Reshaping a minibinder against a DUF4265 domain-containing protein

The target is a DUF4265 domain-containing protein from Bacteroidota, and the sequence used here may be just one domain of it.

Target sequence: MKKDIEMPEVSGVYVAVISEIGVEGEKIWNAYIVNDKSEPIENVFVSSKGYLVNIKGEESKSSVLRHFYKVVPAKSSQKIEVVIDDVLKLNNEYFVSFYHQDRLFDKKFVFLAETIKKENISVVPIIQKQGVWIK

Starting design, a 65-residue minibinder: QIGSDAERLRRMGRLFRRARRYLKRNGIPFPDPDTSTEEALAAALIDLLVLLKEHDPNFRFDFSQ

Modelled complex:
């Protein structure tokens, strides 16, 4: 196995938590993968988990959720999951792995506790909606 | 879709075997996963990749060989 020869950063793939209106008019948060590349990404593996270690070293955890997408086309997005209010108090970590041009990439996207909130929104590429997002 | 279903399954199978081999060689325990369906294999892969990258954040697979 080759390692450390090239460590290309993941570019053009983002995780965004979009502020949307639910079917009953309620405000909801939806997590998305955004493919801002001019080519598709394939075999997209996603794991999400919430965790918090308080000042006393005590740990809170959410369930681990898993998602798989055969492809996310160029310049498109894929909804992952609803981000429920109970997890906004946690760090929310998204592990994303995918193939691009026959190479496997991965990146971890971490939304720190209490940062998924309206004060932190901005326009998310491709989706063109307000969200909290990480490049 | 880009790529065929057979090609996707071969990639997943190859990735799974390599991830499992890495974890075993490094003495990292993991439960024997269900791989009987594509969905089960994908879920198993997600867990193994997360565990592998936690152990070695700089690890990269090389499929050229």
């Amino acid at each position: 196995m080759k390692k450390d020869i090239e460590m290309p950063e993941v570019s053009g793939v983002y995780v965004a938590v979009i502020s949307e209106i639910g079917v009953e008019g309620e405000k909801i948060w939806n997590a998305y993968i955004v493919n801002d590349k001019s080519e598709p990404i394939e075999n997209v593996f996603v794991s999400s988990k919430g965790y918090l270690v308080n000042i006393k070293g005590e740990e809170s955890k959410s369930s681990v959720l898993r998602h798989f997408y055969k492809v996310v086309p160029a310049k498109s997005s894929q909804k992952i999951e609803v981000v429920i209010d109970d997890v906004l108090k946690l760090n929310n970590e998204y592990f994303v792995s995918f193939y691009h041009q026959d190479r496997l990439f991965d990146k971890k996207f971490v939304f720190l506790a209490e940062t998924i909130k309206k004060e932190n929104i901005s326009v998310v590429p491709i989706i063109q909606k307000q969200g909290v997002w990480i490049k | 879709q880009i790529g065929s279903d057979a090609e996707r399954l071969r990639r997943m199978g190859r990735l799974f075997r390599r991830a499992r081999r890495y974890l075993k060689r490094n003495g990292i325990p993991f439960p024997d996963p269900d791989t009987s369906t594509e969905e089960a294999l994908a879920a198993a892969l997600i867990d193994l990749l997360v565990l592998l990258k936690e152990h070695d954040p700089n690890f990269r697979f090389d499929f050229s060989q």

The site lies across the target's β-strands, where Phe45, Phe68, Phe95, Tyr99 and Leu104 offer a largely hydrophobic surface. The target's Glu42, Arg66, Lys70, Asp102 and Asp106 add charges, and the binder meets this surface with two helices and their flanking loops. All structures and changes in binding described here are computed, not measured. Each variant is built on the best design so far and compared with it, and its swaps are kept only if it comes out ahead.

Variant 1. The binder receives Ala43→Gln, Leu49→Phe and Asn58→Phe. In helix 2, Ala43 grazes target Arg66 and Leu49 rests against target Phe45 and Phe95, while loop residue Asn58 meets target Met7. The predicted affinity conferred by these swaps falls far below that of the starting design. Phe49 additionally reaches target Ser97 and Leu104, Gln43 leans on target Arg66, and Phe58 makes little contact. Binder Leu15 loses target Phe45. The larger ring at 49 may crowd the interface, but no single swap can be blamed.

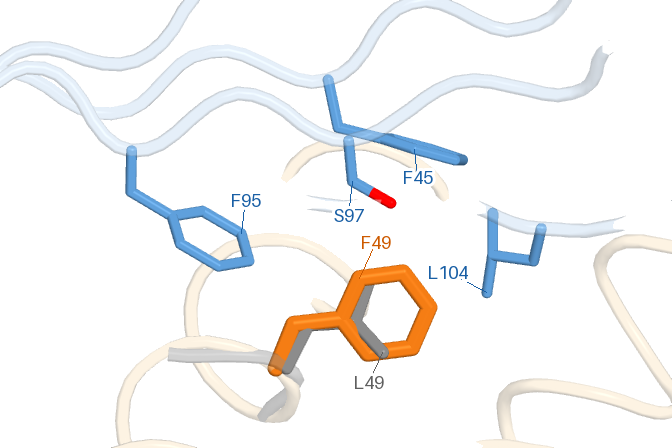
Leu49→Phe, with the old side chain in gray, the new one in orange, and target Phe45, Phe95, Ser97 and Leu104 in blue. In every panel, a dashed line is a polar contact in that particular model; the text counts only contacts that most of the models share.

Variant 2. Leu49→Met changes only the binder leucine that lies against target Phe45 and Phe95. The bottom line is that predicted binding is essentially unaffected. Met49 keeps both partners and adds target Ser97, so a flexible hydrophobic chain seems an adequate substitute. Binder Leu15 again loses target Phe45, suggesting that this loss alone does not explain variant 1.

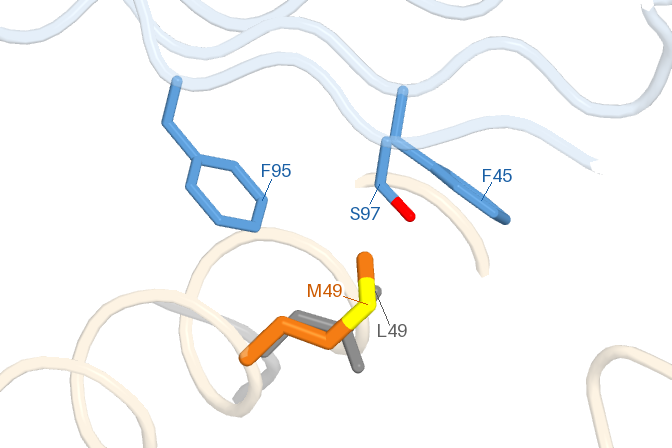
Leu49→Met beside target Phe45, Phe95 and Ser97.

Variant 3. Ala42→Leu enlarges a residue of binder helix 2 that touches target Phe68. When this swap is modeled, the complex is strongly destabilized. Leu42 reaches target Phe45 as well as Phe68, but binder Leu15 and Leu49 both lose Phe45. Leucine's shape may fit poorly here and hold its neighbors off the target.

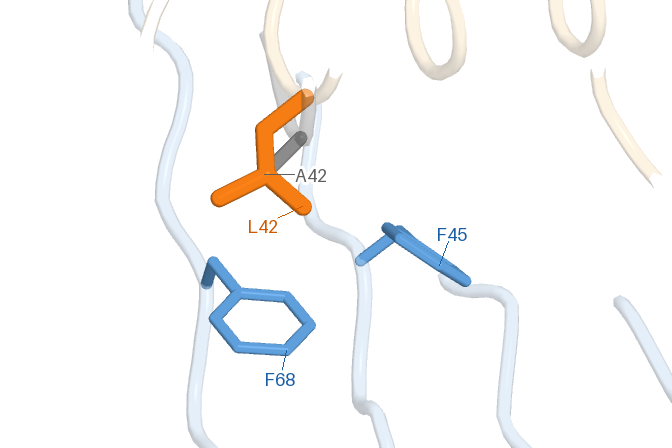
Ala42→Leu beside target Phe45 and Phe68.

Variant 4. Arg8→Leu, Arg11→Tyr and Leu15→Met all fall in binder helix 1. Arg8 lies against target Asn43 and Lys70, Arg11 touches target Tyr99 and forms salt bridges with target Glu42 and Asp102, and Leu15 contacts target Phe45, Tyr99 and Leu104. As a result of these swaps, predicted affinity is neither clearly gained nor lost. The binder sits differently, however: Leu8 meets target Arg66 and His67, Met15 meets target Phe68, and Tyr11 has no lasting partner. The tie therefore says little about what the original arrangement needs.

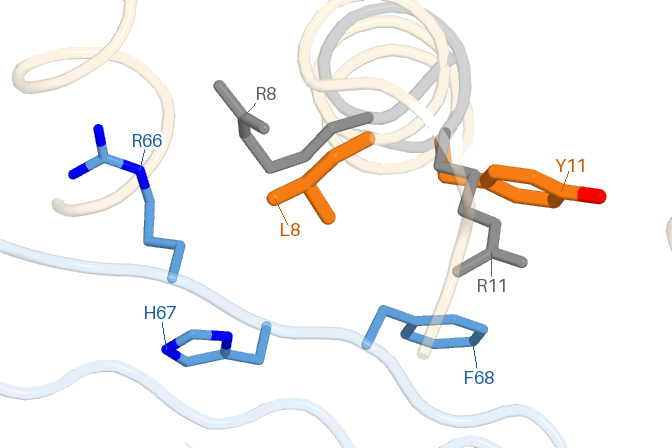
Arg8→Leu and Arg11→Tyr, with the old binder laid onto the new pose and target Arg66, His67 and Phe68 drawn.

Variant 5. The binder swaps are Ile46→His, Phe59→Val and Arg60→Trp. Ile46, in helix 2, covers target Phe45, Val46, Ser47 and Arg66. In the following loop, Phe59 has no regular partner and Arg60 touches target Met7 and Pro8. In the model, the trio appears to impair binding. His46 hydrogen-bonds to target Ser47 and Ser97, leaves Arg66 and reaches Phe95 and Val96 as the binder shifts. Positions 59 and 60 engage the target as before. The hydrogen bonds may not repay the cost of burying a polar ring, though this variant does not isolate histidine.

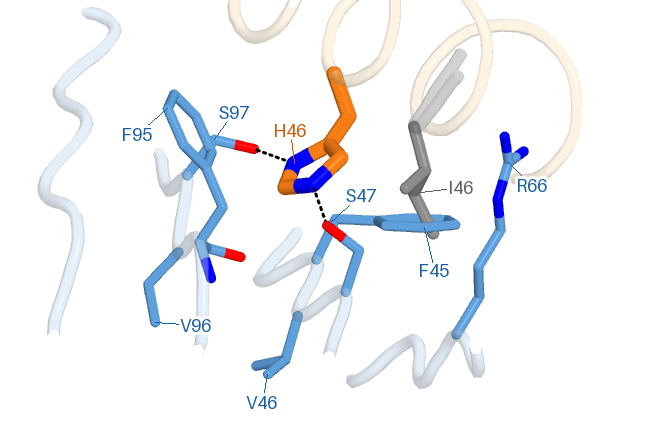
Ile46→His among target Phe45, Ser47, Arg66, Phe95 and Ser97.

Variant 6. Gly3→Met adds a side chain in the binder's N-terminal loop, where glycine makes no lasting target contact. The predicted affinity conferred by this swap far exceeds that of the starting design, and Met3 is carried forward. It lies against target Glu42 and Tyr99 and makes a backbone hydrogen bond to Glu42. Nearby, binder Ile2 gains target Val71 and binder Asp5 pairs with target Lys70, while binder Arg8 takes over from Arg11 in the salt bridge to target Glu42. Methionine probably anchors a loose end, letting its neighbors contribute too.

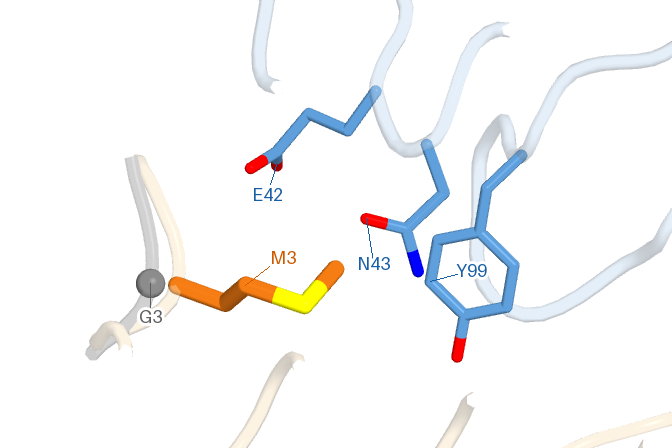
Gly3→Met beside target Glu42, Asn43 and Tyr99.

Variant 7. Arg8→Phe replaces the binder arginine that now pairs with target Glu42 and hydrogen-bonds to target Asn43 and the backbone of Lys70. The bottom line is much poorer predicted binding. Phe8 touches target Asn43, Phe68 and Lys70 but cannot make those polar bonds. Binder Ile2 also loses target Glu42 and Val71, and Met3 loses its backbone hydrogen bond. In this arrangement, arginine seems to hold the N-terminal contacts together.

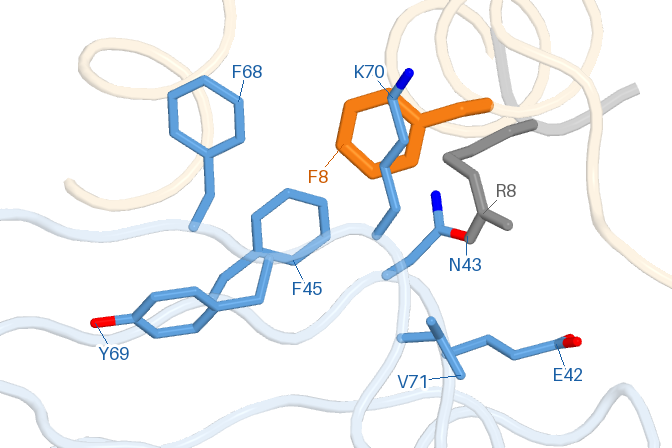
Arg8→Phe among target Glu42, Asn43, Phe68 and Lys70.

Variant 8. Lys24→Arg alters a position in binder helix 1 with no persistent target contact. When it is modeled, the complex is about as stable as before. Arg24 finds no partner either, and keeping the same charge outside the interface probably changes little.

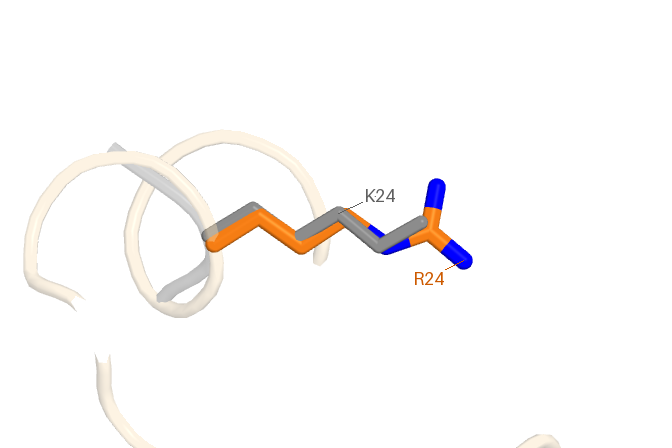
Lys24→Arg, with no target residue close enough to draw.

Variant 9. The binder takes Arg11→Lys, Ala43→Asp and Ile46→Thr. Arg11 touches target Tyr99 and pairs with target Asp102, Ala43 brushes target Arg66, and Ile46 covers target Phe45, Val46, Ser47 and Arg66. As a result of these swaps, computed affinity is little changed. Lys11 keeps the salt bridge but loses target Tyr99, Asp43 settles against target Arg66, and Thr46 retains target Phase contacts at Phe45 and Ser47. Small gains and losses may cancel, or each swap may be nearly neutral.

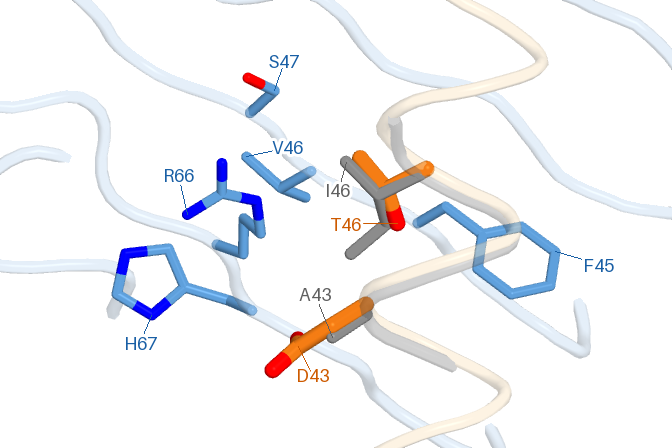
Ile46→Thr and Ala43→Asp near target Phe45, Val46, Ser47 and Arg66.

Variant 10. Asp5→Glu lengthens the acidic residue in binder helix 1 that forms a salt bridge with target Lys70. It appears to have no appreciable effect on predicted binding. Glu5 keeps the bridge and also lies along the lysine, suggesting that charge matters more here than length.

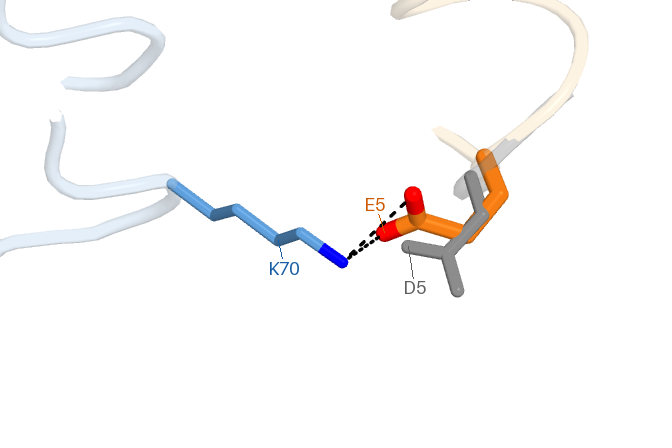
Asp5→Glu beside target Lys70.

Variant 11. Met3→Gly, Ala43→Ile and Val50→Pro enter the binder together. Met3 holds target Glu42 and Tyr99, Ala43 skims target Arg66, and Val50, in helix 2, touches target Phe95. The predicted affinity conferred by this set trails that of the best design so far. Ile43 and Pro50 keep the old contacts, but Gly3 has none, and binder Ile2 lets go of target Pro40, Glu42 and Val71. Losing the anchor is a likely cause, given variant 6, although proline may also strain the helix.

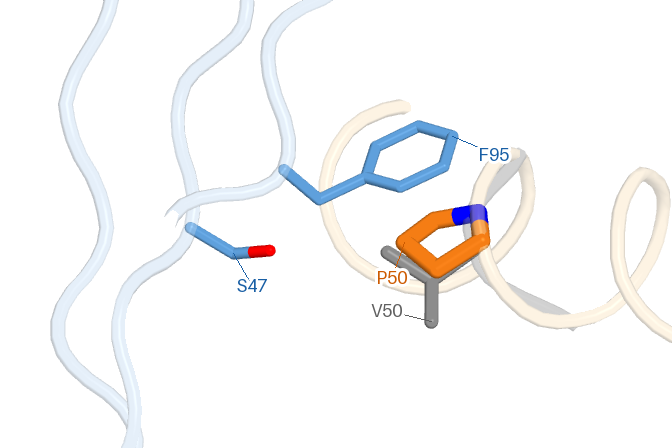
Val50→Pro beside target Ser47 and Phe95.

Variant 12. The binder swaps are Ala42→Ile, Asp62→Leu and Phe63→Val. Ala42 touches target Phe68. In the C-terminal loop, Asp62 grazes target Asp102, while Phe63 contacts target Tyr99 and Asp102 and shares a backbone hydrogen bond with the latter. The bottom line is roughly unchanged predicted binding. Ile42 keeps target Phe68, Leu62 has no regular partner, and Val63 only brushes target Leu104. The tail's contacts seem dispensable, and size alone is unlikely to explain the trouble with leucine at binder position 42.

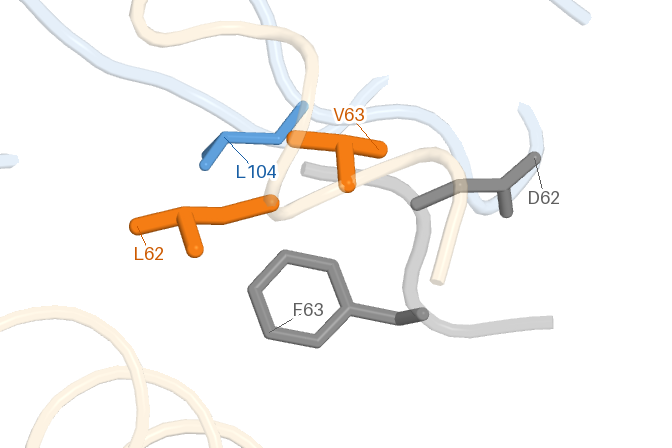
Phe63→Val and Asp62→Leu, with the old binder laid onto the new pose and target Leu104 drawn.

Variant 13. Ile46→His is made alone, replacing the binder isoleucine that covers target Phe45, Val46, Ser47 and Arg66. When it is modeled, the complex is greatly destabilized. His46 again hydrogen-bonds to target Ser47 and Ser97, and again the binder shifts. Binder Met3 loses its hold on target Glu42, and Ile2 loses target Val71. The histidine seems to satisfy its own bonds by drawing the binder away from more valuable contacts.

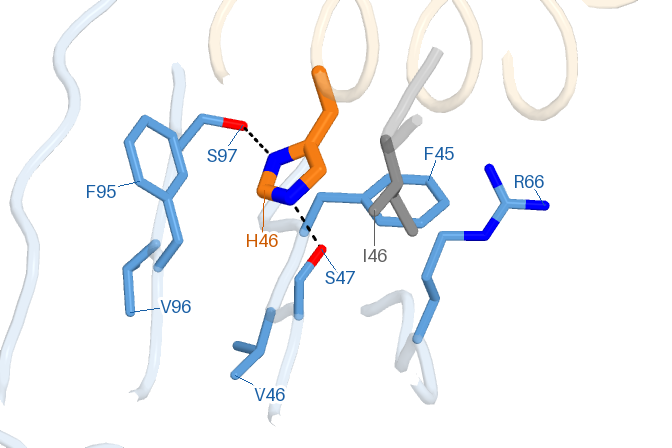
Ile46→His with target Phe45, Ser47, Phe95, Val96 and Ser97.

Variant 14. Ala42→Leu, Asp47→Gln and Glu54→Tyr run along binder helix 2. Ala42 meets target Phe68, Asp47 forms a salt bridge with target Arg66, and Glu54 lightly touches target Lys49 and Lys108. As a result of these swaps, a great deal of predicted affinity is lost. The binder cannot be placed reliably, so there are no new contacts to interpret. Leu42 is a suspect after variant 3, and removing the charge opposite target Arg66 may add to the cost.

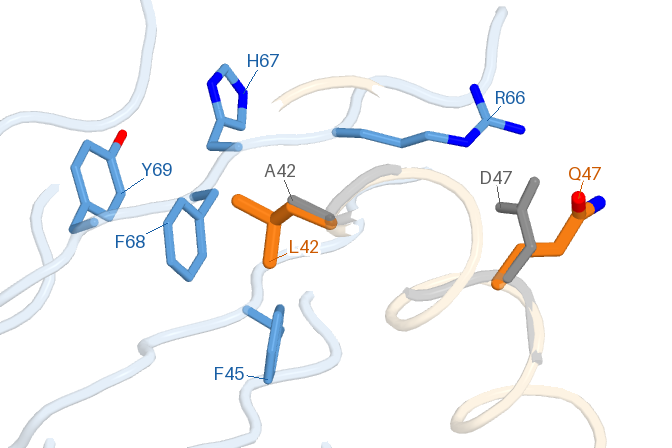
Asp47→Gln and Ala42→Leu, with the variant laid onto the earlier design's pose near target Phe45, Arg66 and Phe68.

Variant 15. The binder receives Ile2→Leu, Leu45→Val and Ile46→Thr. Loop residue Ile2 lies against target Pro40, Glu42 and Val71. In helix 2, Leu45 touches target Phe45, and Ile46 covers target Phe45, Val46, Ser47 and Arg66. The swaps appear to improve predicted binding, and all three are carried forward. Leu2 and Val45 keep the old partners, while Thr46 retains target Phe45 and Ser47. Binder Leu15 and Ala42 now reach target Phe45, and binder Arg8 gains a backbone hydrogen bond to target Asn43. Smaller side chains may let the helices settle closer, but the credit belongs to the set.

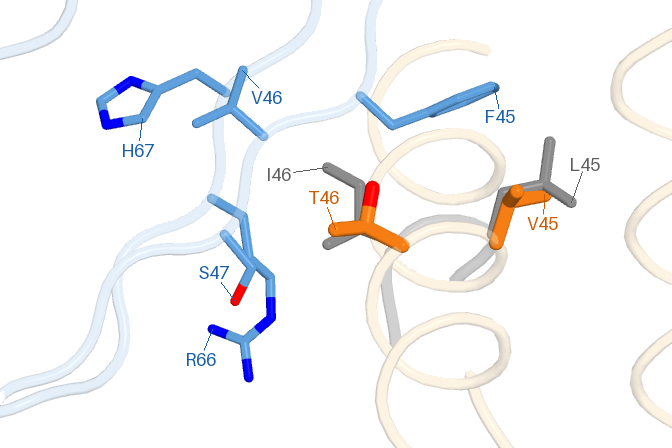
Ile46→Thr and Leu45→Val near target Phe45, Val46, Ser47 and Arg66.

Variant 16. The binder swaps are Arg11→Lys, Ala40→Gly and Ala43→Asp. Arg11 engages target Tyr99 and Asp102, Ala40 in helix 2 has no lasting partner, and Ala43 grazes target Arg66. The predicted affinity conferred by these swaps roughly equals that of the best design so far. Lys11 keeps both partners, Gly40 gains none, and Asp43 rests on target Arg66, while binder Ala42 loses target Phe45. As in variant 9, lysine seems able to supply the positive charge facing target Asp102.

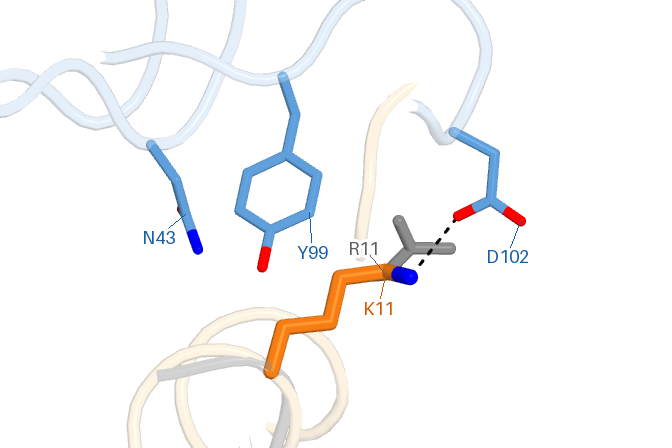
Arg11→Lys beside target Asn43, Tyr99 and Asp102.

Variant 17. Arg20→Lys changes a residue of binder helix 1 that has no consistent contact with the target. The bottom line is that binding is predicted to stay about the same. Lys20 also stays out of the interface, which probably explains the result.

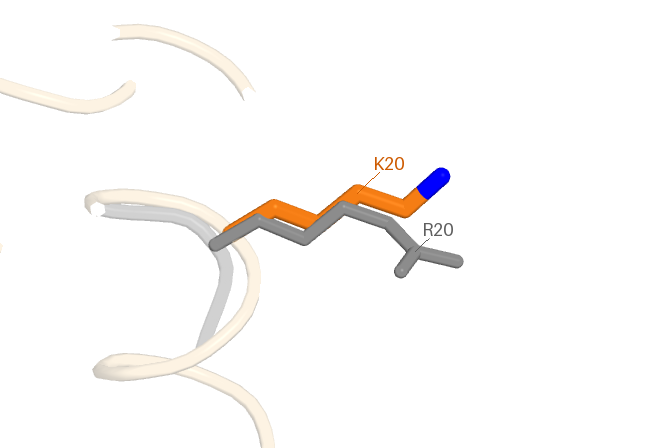
Arg20→Lys, with no target residue near enough to show.

Variant 18. Gly13→Lys adds a long, charged side chain to binder helix 1, where glycine has no stable target partner. When it is modeled, the stability of the complex is essentially unaffected. Lys13 does not engage the target, so it presumably faces solvent. Binder Ala42 again loses target Phe45 without evident cost.

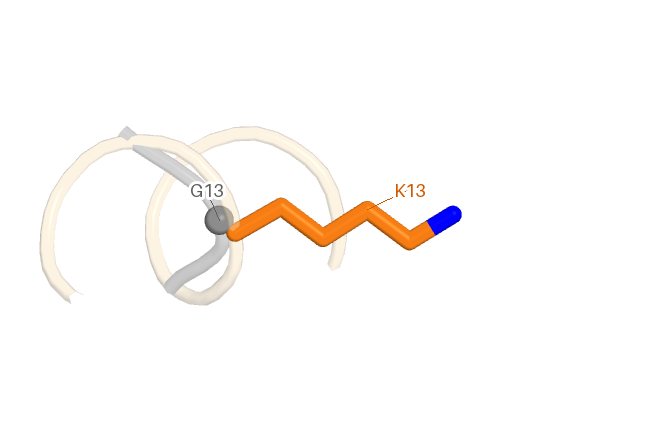
Gly13→Lys, with no target residue within drawing distance.

Variant 19. Met12→Tyr replaces a residue of binder helix 1 that lies against target Phe45 and Phe68. It appears to impair predicted binding severely. No reliable placement of the binder emerges, so contacts cannot explain the result. One possibility is that a rigid ring with a hydroxyl cannot fit where flexible methionine does.

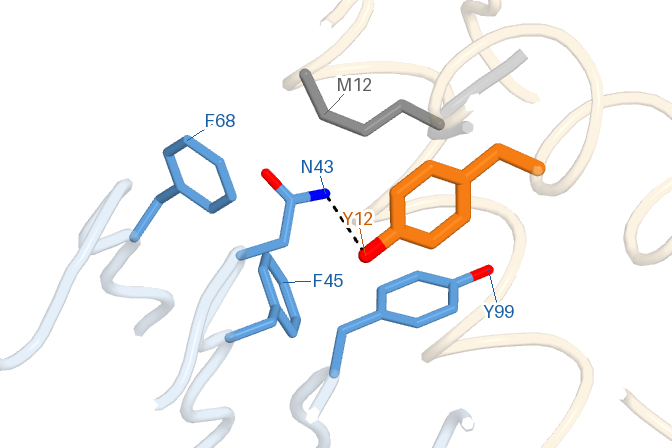
Met12→Tyr with target Asn43, Phe45, Phe68 and Tyr99.

The overall best is variant 15, which carries Ile2→Leu, Gly3→Met, Leu45→Val and Ile46→Thr. It is predicted to bind far better than the starting design, and its interface is modeled with confidence.

Final design: QLMSDAERLRRMGRLFRRARRYLKRNGIPFPDPDTSTEEALAAAVTDLLVLLKEHDPNFRFDFSQ

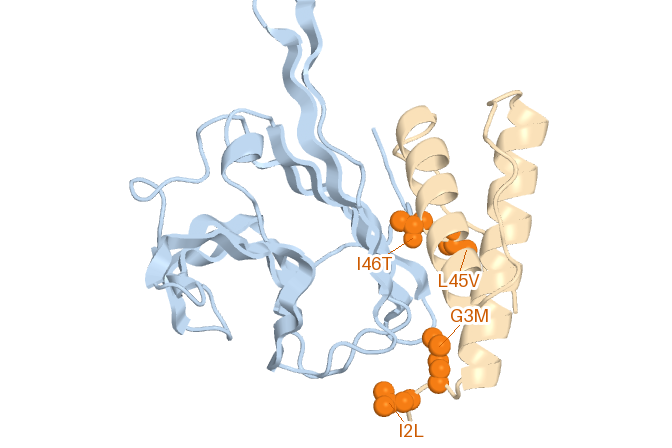
The whole final complex, with the target in pale blue, the binder in pale orange and the side chains that differ from the start as orange spheres.

Against this target, the predictions favor a close fit over the aromatic residues of the strands. Binder Met12, Leu15, Ala42, Val45 and Thr46 gather around target Phe45, with Met12 and Ala42 also covering target Phe68. Binder Leu49, Val50 and Lys53 cover target Phe95. Modestly sized or flexible, mostly nonpolar side chains suit this surface, and methionine serves about as well as leucine at binder position 49.

The predictions also favor an anchored N-terminus, with an aliphatic residue at binder position 2, methionine at 3, and arginine at 8 to bond with target Glu42, Asn43 and Lys70. Complementary charges complete the interface: either acid at binder position 5 for target Lys70, and arginine or lysine at 11 for target Asp102. Binder Asp47, Lys53 and Glu54 pair with target Arg66, Asp106 and Lys49 respectively, though none is tested alone.

The binder swaps that the predictions most clearly disfavor are phenylalanine at 8, tyrosine at 12, leucine at 42 and histidine at 46, along with a return to glycine at 3. They favor side chains that let their neighbors stay seated on the target over those that gain contacts at their neighbors' expense.